User: The target is a DUF6555 family protein from Pseudomonas sp. HR96.

Target sequence: MSKKLYIISYHLHGQPKQFPIHTDQPLTESEAWHWAACDVGVARIPKSTRDKFEKMTKQTAGRFGITDVGYQVR

Starting nanobody, numbered sequentially: QVQLVESGGGLVQPRGSLRLSCAASGFTSSIGLISWYRQAPGKEREMVSTIFLRGGATNYSDSVKGRFTISRDNAKNTVYLHMNSLKPEDTAVYYCNADSYEGSPWGQGTQVTVSS

In silico complex, binder last:
Amino acid sequence: MSKKLYIISYHLHGQPKQFPIHTDQPLTESEAWHWAACDVGVARIPKSTRDKFEKMTKQTAGRFGITDVGYQVR
Amino acid sequence: QVQLVESGGGLVQPRGSLRLSCAASGFTSSIGLISWYRQAPGKEREMVSTIFLRGGATNYSDSVKGRFTISRDNAKNTVYLHMNSLKPEDTAVYYCNADSYEGSPWGQGTQVTVSS
């Protein structure tokens, strides 16, 4: 089992935020937006590998003030 | 580094309730989320519940939805698992786990036993 540390970064209402996630799956851009929404508290956490993340779009997250989402593996 | 200590396990009758605590210490500002896992004898460790500490988003495995609640103290470095309507199949060692910038440490575990 080879979990990696990802640092997810975003801005919330213009203020920089970041947080750590450990996962064994490579992150995608859409997953990074979803995790950012979870960190803000406006999205549910995926509960299985069968969860779909397509519903939290960049536009939808933007309505909550989330911008500039990125991620970096460590 | 971050250390986690679980407490609150014990022997309980079916349909009973129990509250587990996960106390974090050390560099706790590095923690983004805390999860509860459990491991029954002969089974793999499985996720029970997760809470994101900044925004409070929560999730639960299907086997515990409606019966368990994860929460945190607003000012403390403690996460709780409130367990209601307990069943014999909830018998396991319960572990908390943190995702932090420095790693993903585990606590030592606390035994929950639901007698028939």
């Amino acid at each position: 089992m080879s979990k990696k540390l990802y640092i997810i970064s975003y801005h919330l209402h213009g203020q920089p935020k970041q947080f750590p996630i450990h996962t064994d799956q490579p992150l995608t851009e859409s997953e990074a937006w979803h995790w950012a929404a979870c960190d803000v508290g406006v999205a549910r956490i995926p509960k299985s590998t069968r969860d779909k993340f397509e519903k939290m779009t960049k536009q939808t997250a933007g309505r909550f003030g989330i911008t500039d989402v990125g991620y970096q593996v460590r | 580094q971050v250390q986690l200590v679980e407490s609150g396990g014990g022997l309980v009758q079916p349909r009973g309730s129990l509250r587990l605590s996960c106390a974090a210490s050390g560099f706790t500002s590095s923690i983004g989320l805390i999860s509860w896992y459990r491991q029954a004898p002969g089974k793999e460790r499985e996720m029970v519940s997760t809470i994101f500490l900044r925004g409070g988003a929560t999730n639960y495995s299907d086997s515990v939805k409606g019966r368990f609640t994860i929460s945190r103290d607003n000012a403390k470095n403690t996460v709780y698992l409130h367990m209601n309507s307990l069943k014999p199949e909830d018998t396991a060692v319960y572990y908390c786990n943190a995702d932090s910038y420095e790693g993903s440490p585990w606590g030592q575990g606390t035994q929950v036993t639901v007698s028939s």

All structures and binding effects here are computed, not measured, and may be mistaken.

What do R54P in the binder's CDR2 and Y101I in its CDR3 do together?

Model: They are predicted to destabilize the complex greatly. Binder R54 forms a salt bridge with target D39 and hydrogen bonds to Y10 and the Q18 backbone, while binder Y101 lies against target I7, Q18, F19 and P20. Proline cannot supply those polar contacts, and isoleucine lacks the flat ring. The variant has no reliable binding pose, and neither substitution can be blamed alone.

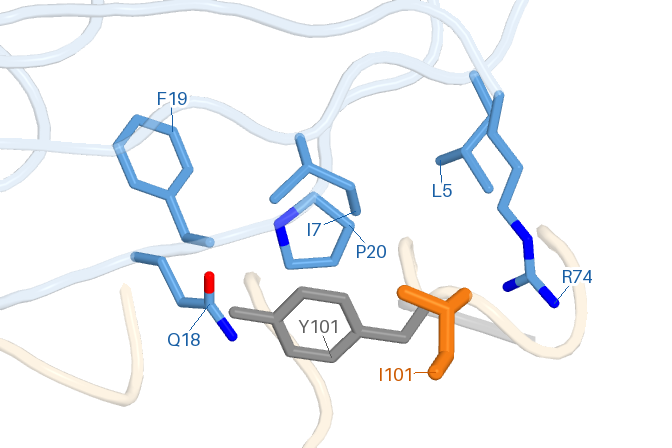
Binder Y101I near target I7, F19 and P20, with the old side chain gray, the new one orange and target residues blue. The close-ups each come from a single predicted structure, whose polar contacts are dashed; the discussion ignores those that don't recur across predictions.

User: What about F52Y in CDR2?

Model: This is a much poorer predicted binder than the starting design. Binder F52 nestles among target F19, I21, W35, C38, D39 and I45. The variant cannot be placed with confidence, but the likely problem is fitting an extra hydroxyl into a snug, mostly hydrophobic pocket.

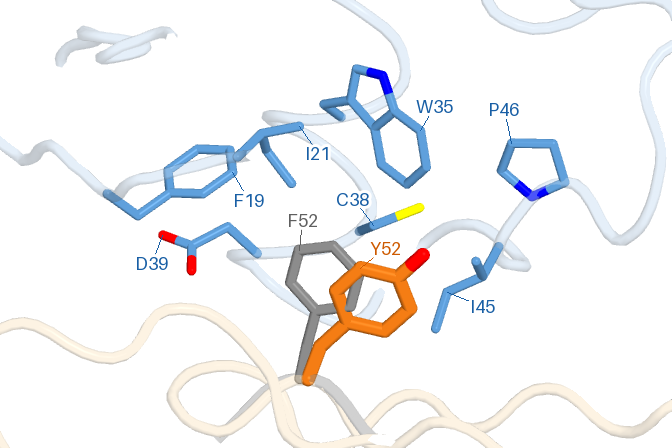
Binder F52Y overlaid on the earlier pose, among target F19, I21, W35 and I45.

User: How does S100T in CDR3 fare?

Model: S100T is expected to enhance affinity, and this variant becomes the current lead. Both serine and threonine hydrogen-bond to target H22 through their backbone, so the contacts do not explain the gain. Threonine's branched side chain may help steady the loop.

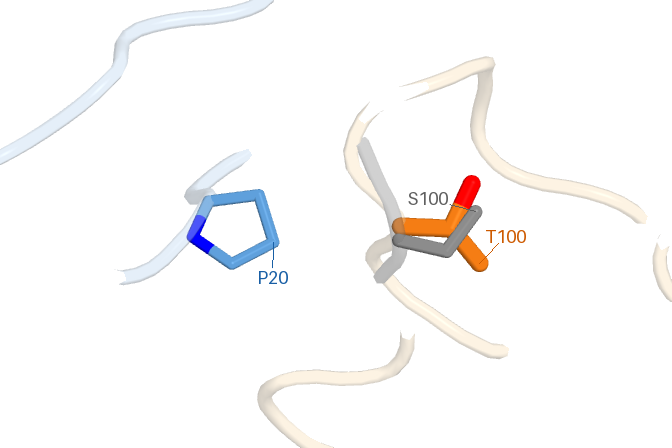
Binder S100T beside target P20.

User: And R54I in CDR2?

Model: It is expected to reduce affinity sharply, and no dependable pose emerges. Isoleucine can reproduce neither arginine's salt bridge to target D39 nor its hydrogen bonds to Y10 and Q18, which suggests that hydrophobic bulk is not enough at this polar site.

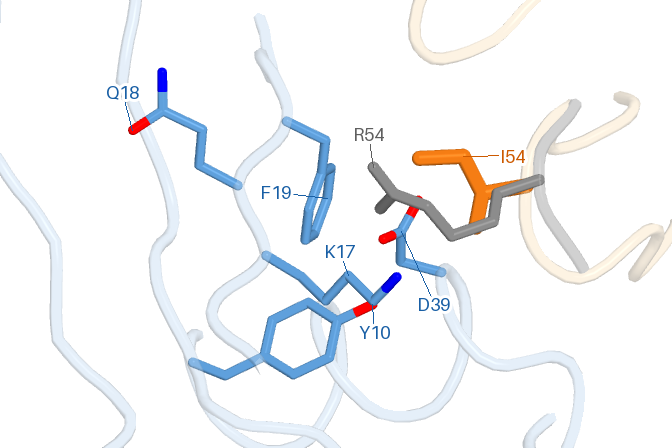
Binder R54I overlaid on the earlier pose, near target Y10, Q18 and D39.

User: What happens with Y101P and S104F in CDR3?

Model: The pair makes a far poorer predicted binder, with no clear placement on the target. Proline removes the ring resting on target I7, F19 and P20 and may bend the loop. Phenylalanine adds bulk where binder S104 meets target H22. Either could be responsible.

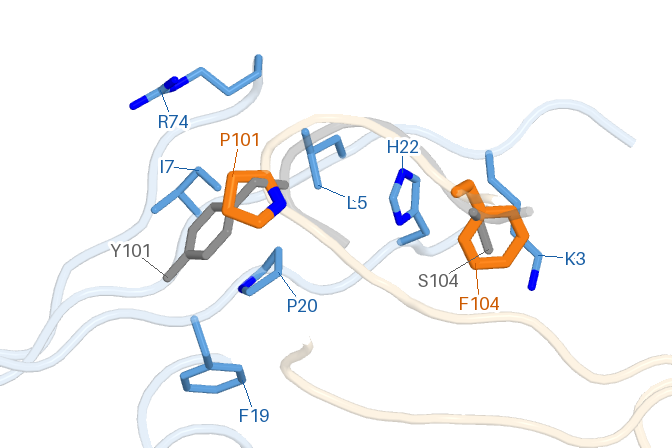
Binder Y101P and S104F with target I7, F19, P20 and H22.

User: What does Y101E do alone?

Model: Y101E is predicted to destabilize the complex severely. Tyrosine covers the largely nonpolar patch around target I7, F19 and P20. The new contacts are too uncertain to describe, but glutamate probably covers less surface and brings a charge that is costly to bury.

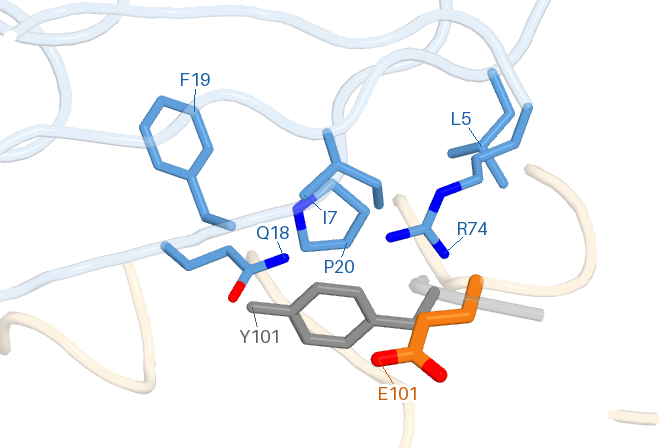
Binder Y101E near target I7, Q18, F19 and P20.

User: How about N59K in CDR2?

Model: Expected affinity drops steeply. Binder N59 touches target I45 and hydrogen-bonds to its backbone, whereas lysine finds no lasting partner. Binder T50 also loses target I45, and binder F52 loses target I21. Repulsion from the target's nearby R44 and K47 may contribute.

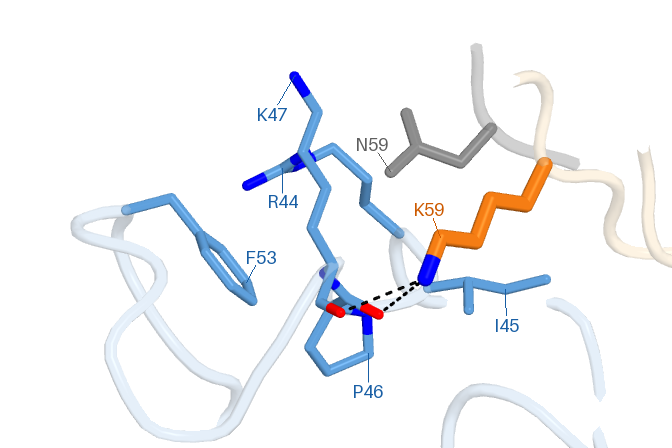
Binder N59K beside target R44, I45, P46 and K47.

User: What is the effect of S104P in CDR3?

Model: It yields a much poorer predicted binder. Serine's contact with target H22 gives way to a backbone hydrogen bond with target K3, and the binder shifts. Binder D99 gains a salt bridge to K3, but binder F52 loses target I21 and binder R54 loses its bond to target Y10. The new contacts apparently cannot make up for disturbing CDR2.

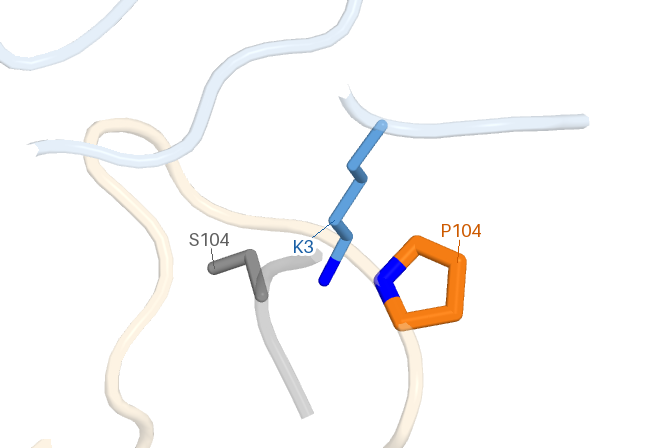
Binder S104P near target K3, with the old binder overlaid on the new pose.

User: And G32S in CDR1?

Model: G32S is predicted to stabilize the complex and joins S100T in the current lead. Glycine only grazes target P20, while serine rests against F19 and P20 and hydrogen-bonds to the P20 backbone. A small polar side chain seems to fill a gap here, outweighing the lost contact between binder A57 and target C38.

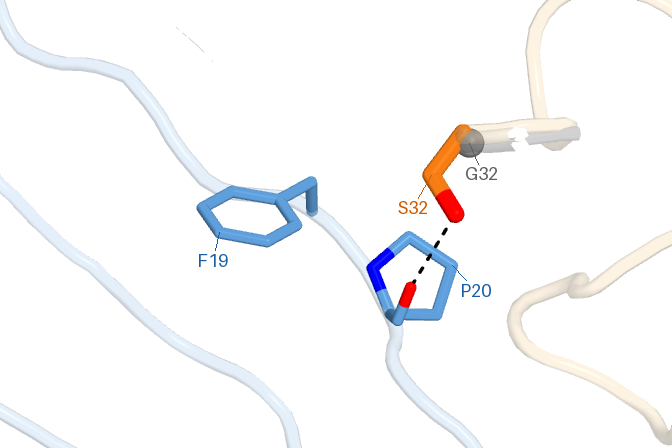
Binder G32S beside target F19 and P20.

User: What about its neighbor, L33F?

Model: This variant is a poorer predicted binder than the current lead. Phenylalanine makes fuller contact with target I21 than leucine does, but binder T100 and G103 lose their backbone hydrogen bonds to target H22. The larger side chain may gain local packing by nudging CDR3 out of position.

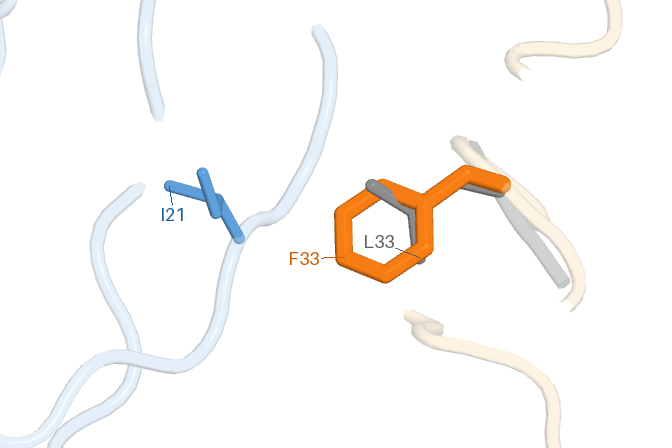
Binder L33F beside target I21.

User: How do F52V and Y101N fare together?

Model: They are expected to reduce affinity greatly, and the binding pose is unresolved. Valine probably underfills the pocket lined by target F19, I21 and W35, while asparagine offers little to the patch at target I7 and P20. Their separate effects are unknown.

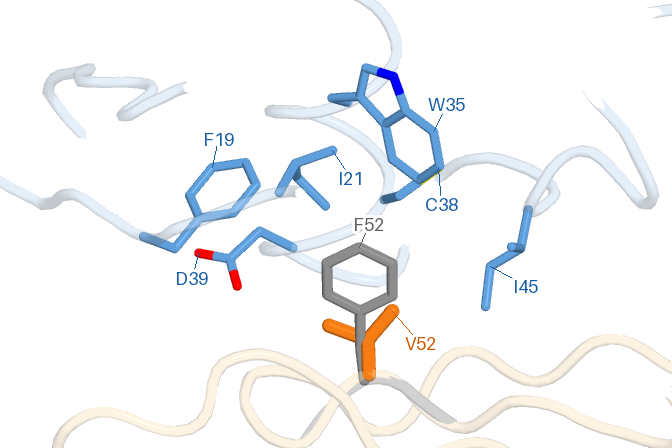
Binder F52V overlaid on the earlier pose, among target F19, I21 and W35.

User: What does R54Y do?

Model: The complex is predicted to be strongly destabilized. Tyrosine merely brushes target D39, without arginine's salt bridge or its hydrogen bonds to target Y10 and Q18. A neutral, rigid ring seems a poor stand-in for a flexible, positively charged side chain.

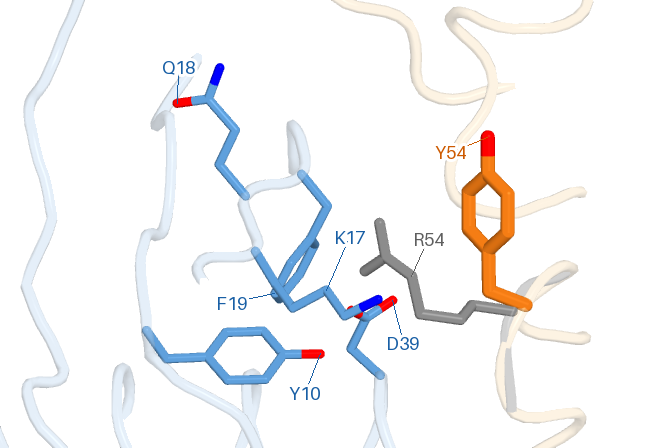
Binder R54Y near target Y10, K17, Q18 and D39.

User: And R54E, reversing the charge?

Model: It is a far poorer predicted binder. The substitution removes a positive charge close to target K17, but glutamate hardly reaches target D39 and keeps none of arginine's bonds. Pairing with D39 appears to matter more than relieving repulsion from K17.

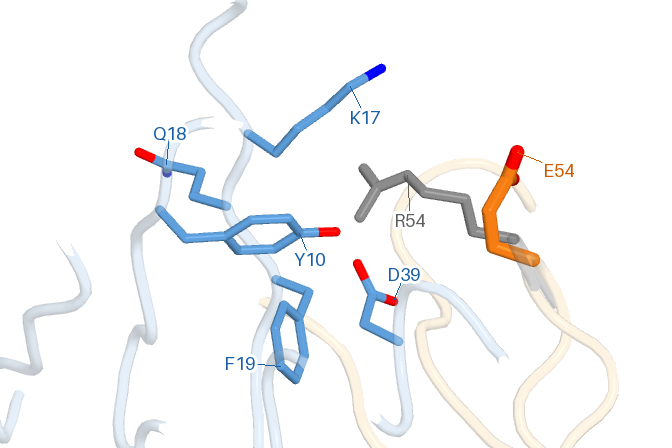
Binder R54E near target K17 and D39.

User: What happens with T58P in CDR2?

Model: A large loss of affinity is expected. Threonine's faint contact with target I45 disappears, and binder R54 loses touch with target Y10 and K17. Proline restricts the backbone and lacks an amide hydrogen, so it may distort CDR2 well beyond its own position.

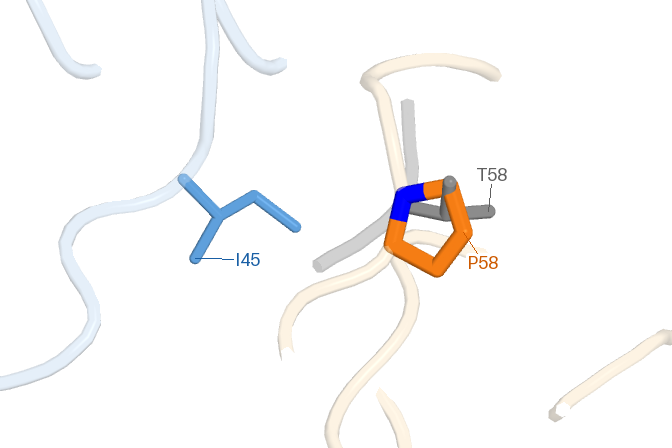
Binder T58P beside target I45.

User: What about D99H with Y101F in CDR3?

Model: Together they make a better predicted binder, and both enter the current lead. Histidine keeps aspartate's contact with target H22 and the hydrogen bond to its backbone. Phenylalanine still covers target I7, Q18, F19 and P20, though tyrosine's bond to the Q18 backbone is gone. The ring seems to matter more than the hydroxyl, but the contacts do not explain the gain, and neither substitution can take sole credit.

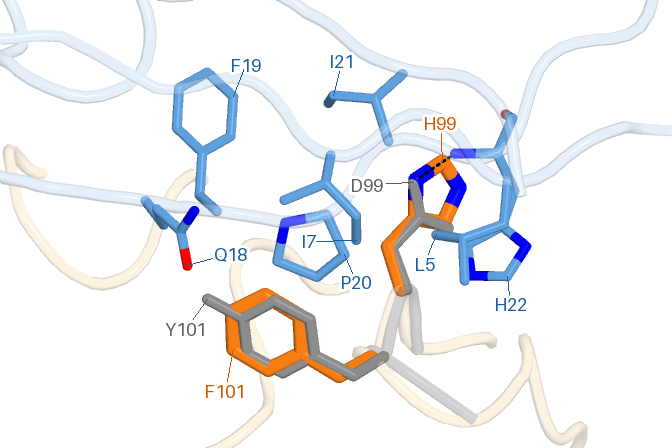
Binder D99H and Y101F with target I7, F19, P20 and H22.

User: How do H99Q and S104N compare?

Model: Predicted affinity is essentially unchanged, so the current lead stays. Glutamine preserves histidine's contacts with target H22, and asparagine adds a hydrogen bond to that residue. Such a bond may do little more than replace one with water.

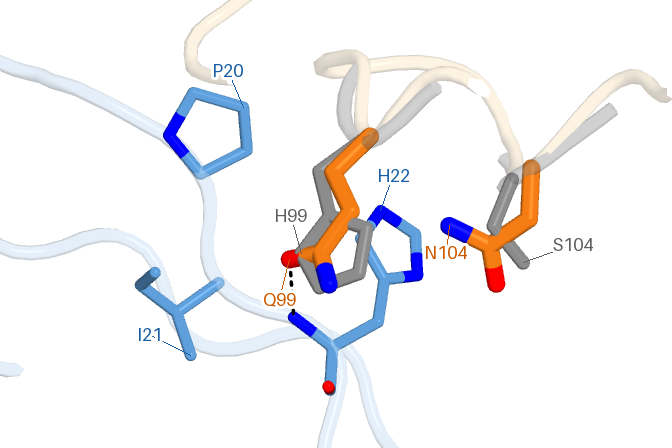
Binder H99Q and S104N near target P20, I21 and H22.

User: And F52L with T100K?

Model: This pair is predicted to destabilize the complex heavily, leaving no trustworthy pose. Leucine may fit the pocket around target F19 and W35 less well than a flat ring. Lysine adds length and charge where the binder's backbone bonds to target H22. Either or both could account for the loss.

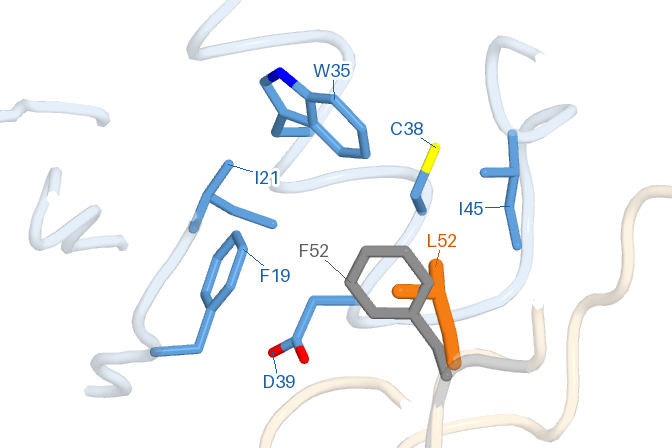
Binder F52L overlaid on the earlier pose, among target F19, W35 and I45.

User: What does G55L in CDR2 do?

Model: G55L is expected to reduce affinity sharply. Leucine touches target V40, but glycine's backbone hydrogen bond to the target's D39 backbone is lost. Binder A57 also loses target I45, and binder N59 loses its bond to the target's P46 backbone. Glycine probably permits a turn or close approach that leucine cannot.

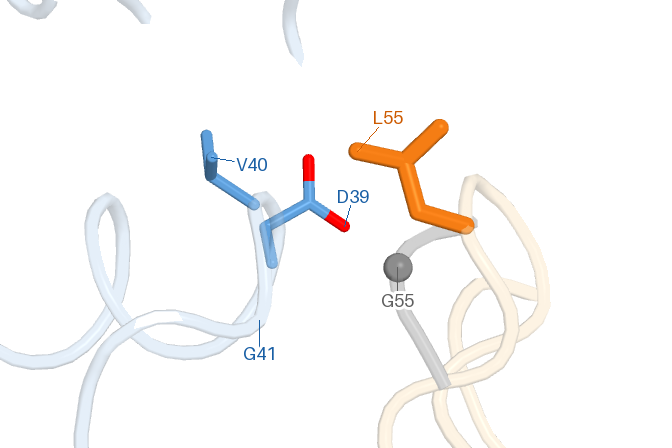
Binder G55L beside target D39, V40 and G41.

User: Which design is best overall?

Model: The lead carrying G32S, D99H, S100T and Y101F is a far better predicted binder than the start, and its interface is modelled with confidence.

Its sequence: QVQLVESGGGLVQPRGSLRLSCAASGFTSSISLISWYRQAPGKEREMVSTIFLRGGATNYSDSVKGRFTISRDNAKNTVYLHMNSLKPEDTAVYYCNAHTFEGSPWGQGTQVTVSS

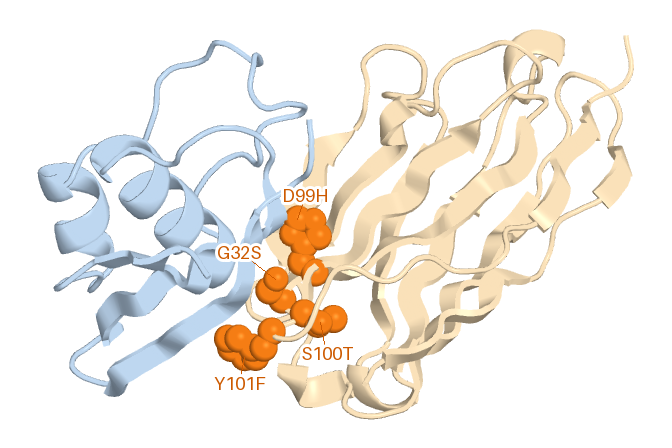
The whole final complex, with the target pale blue, the binder pale orange and side chains that differ from the start as orange spheres.

User: What does this target want from a binder?

Model: In the binder's CDR2, the predictions favor phenylalanine at 52 for the pocket formed by target F19, I21, W35 and I45, and arginine at 54 to pair with target D39. They also favor glycine at 55 and asparagine at 59, both bonding to the target's backbone.

Along the target strand from Q18 to H22, they favor a small polar serine at binder position 32, threonine at 100 and an aromatic ring at 101. Binder positions 99 and 104 appear to accept more than one polar side chain beside target H22.

The predictions argue against a hydroxyl on the binder's ring at 52, neutral or acidic replacements at 54, added bulk at 33 or 55, lysine at 59, glutamate at 101, and proline at 58 or 104. They favor modest changes that preserve the aromatic packing, the D39 salt bridge and the binder's backbone hydrogen bonds to the target.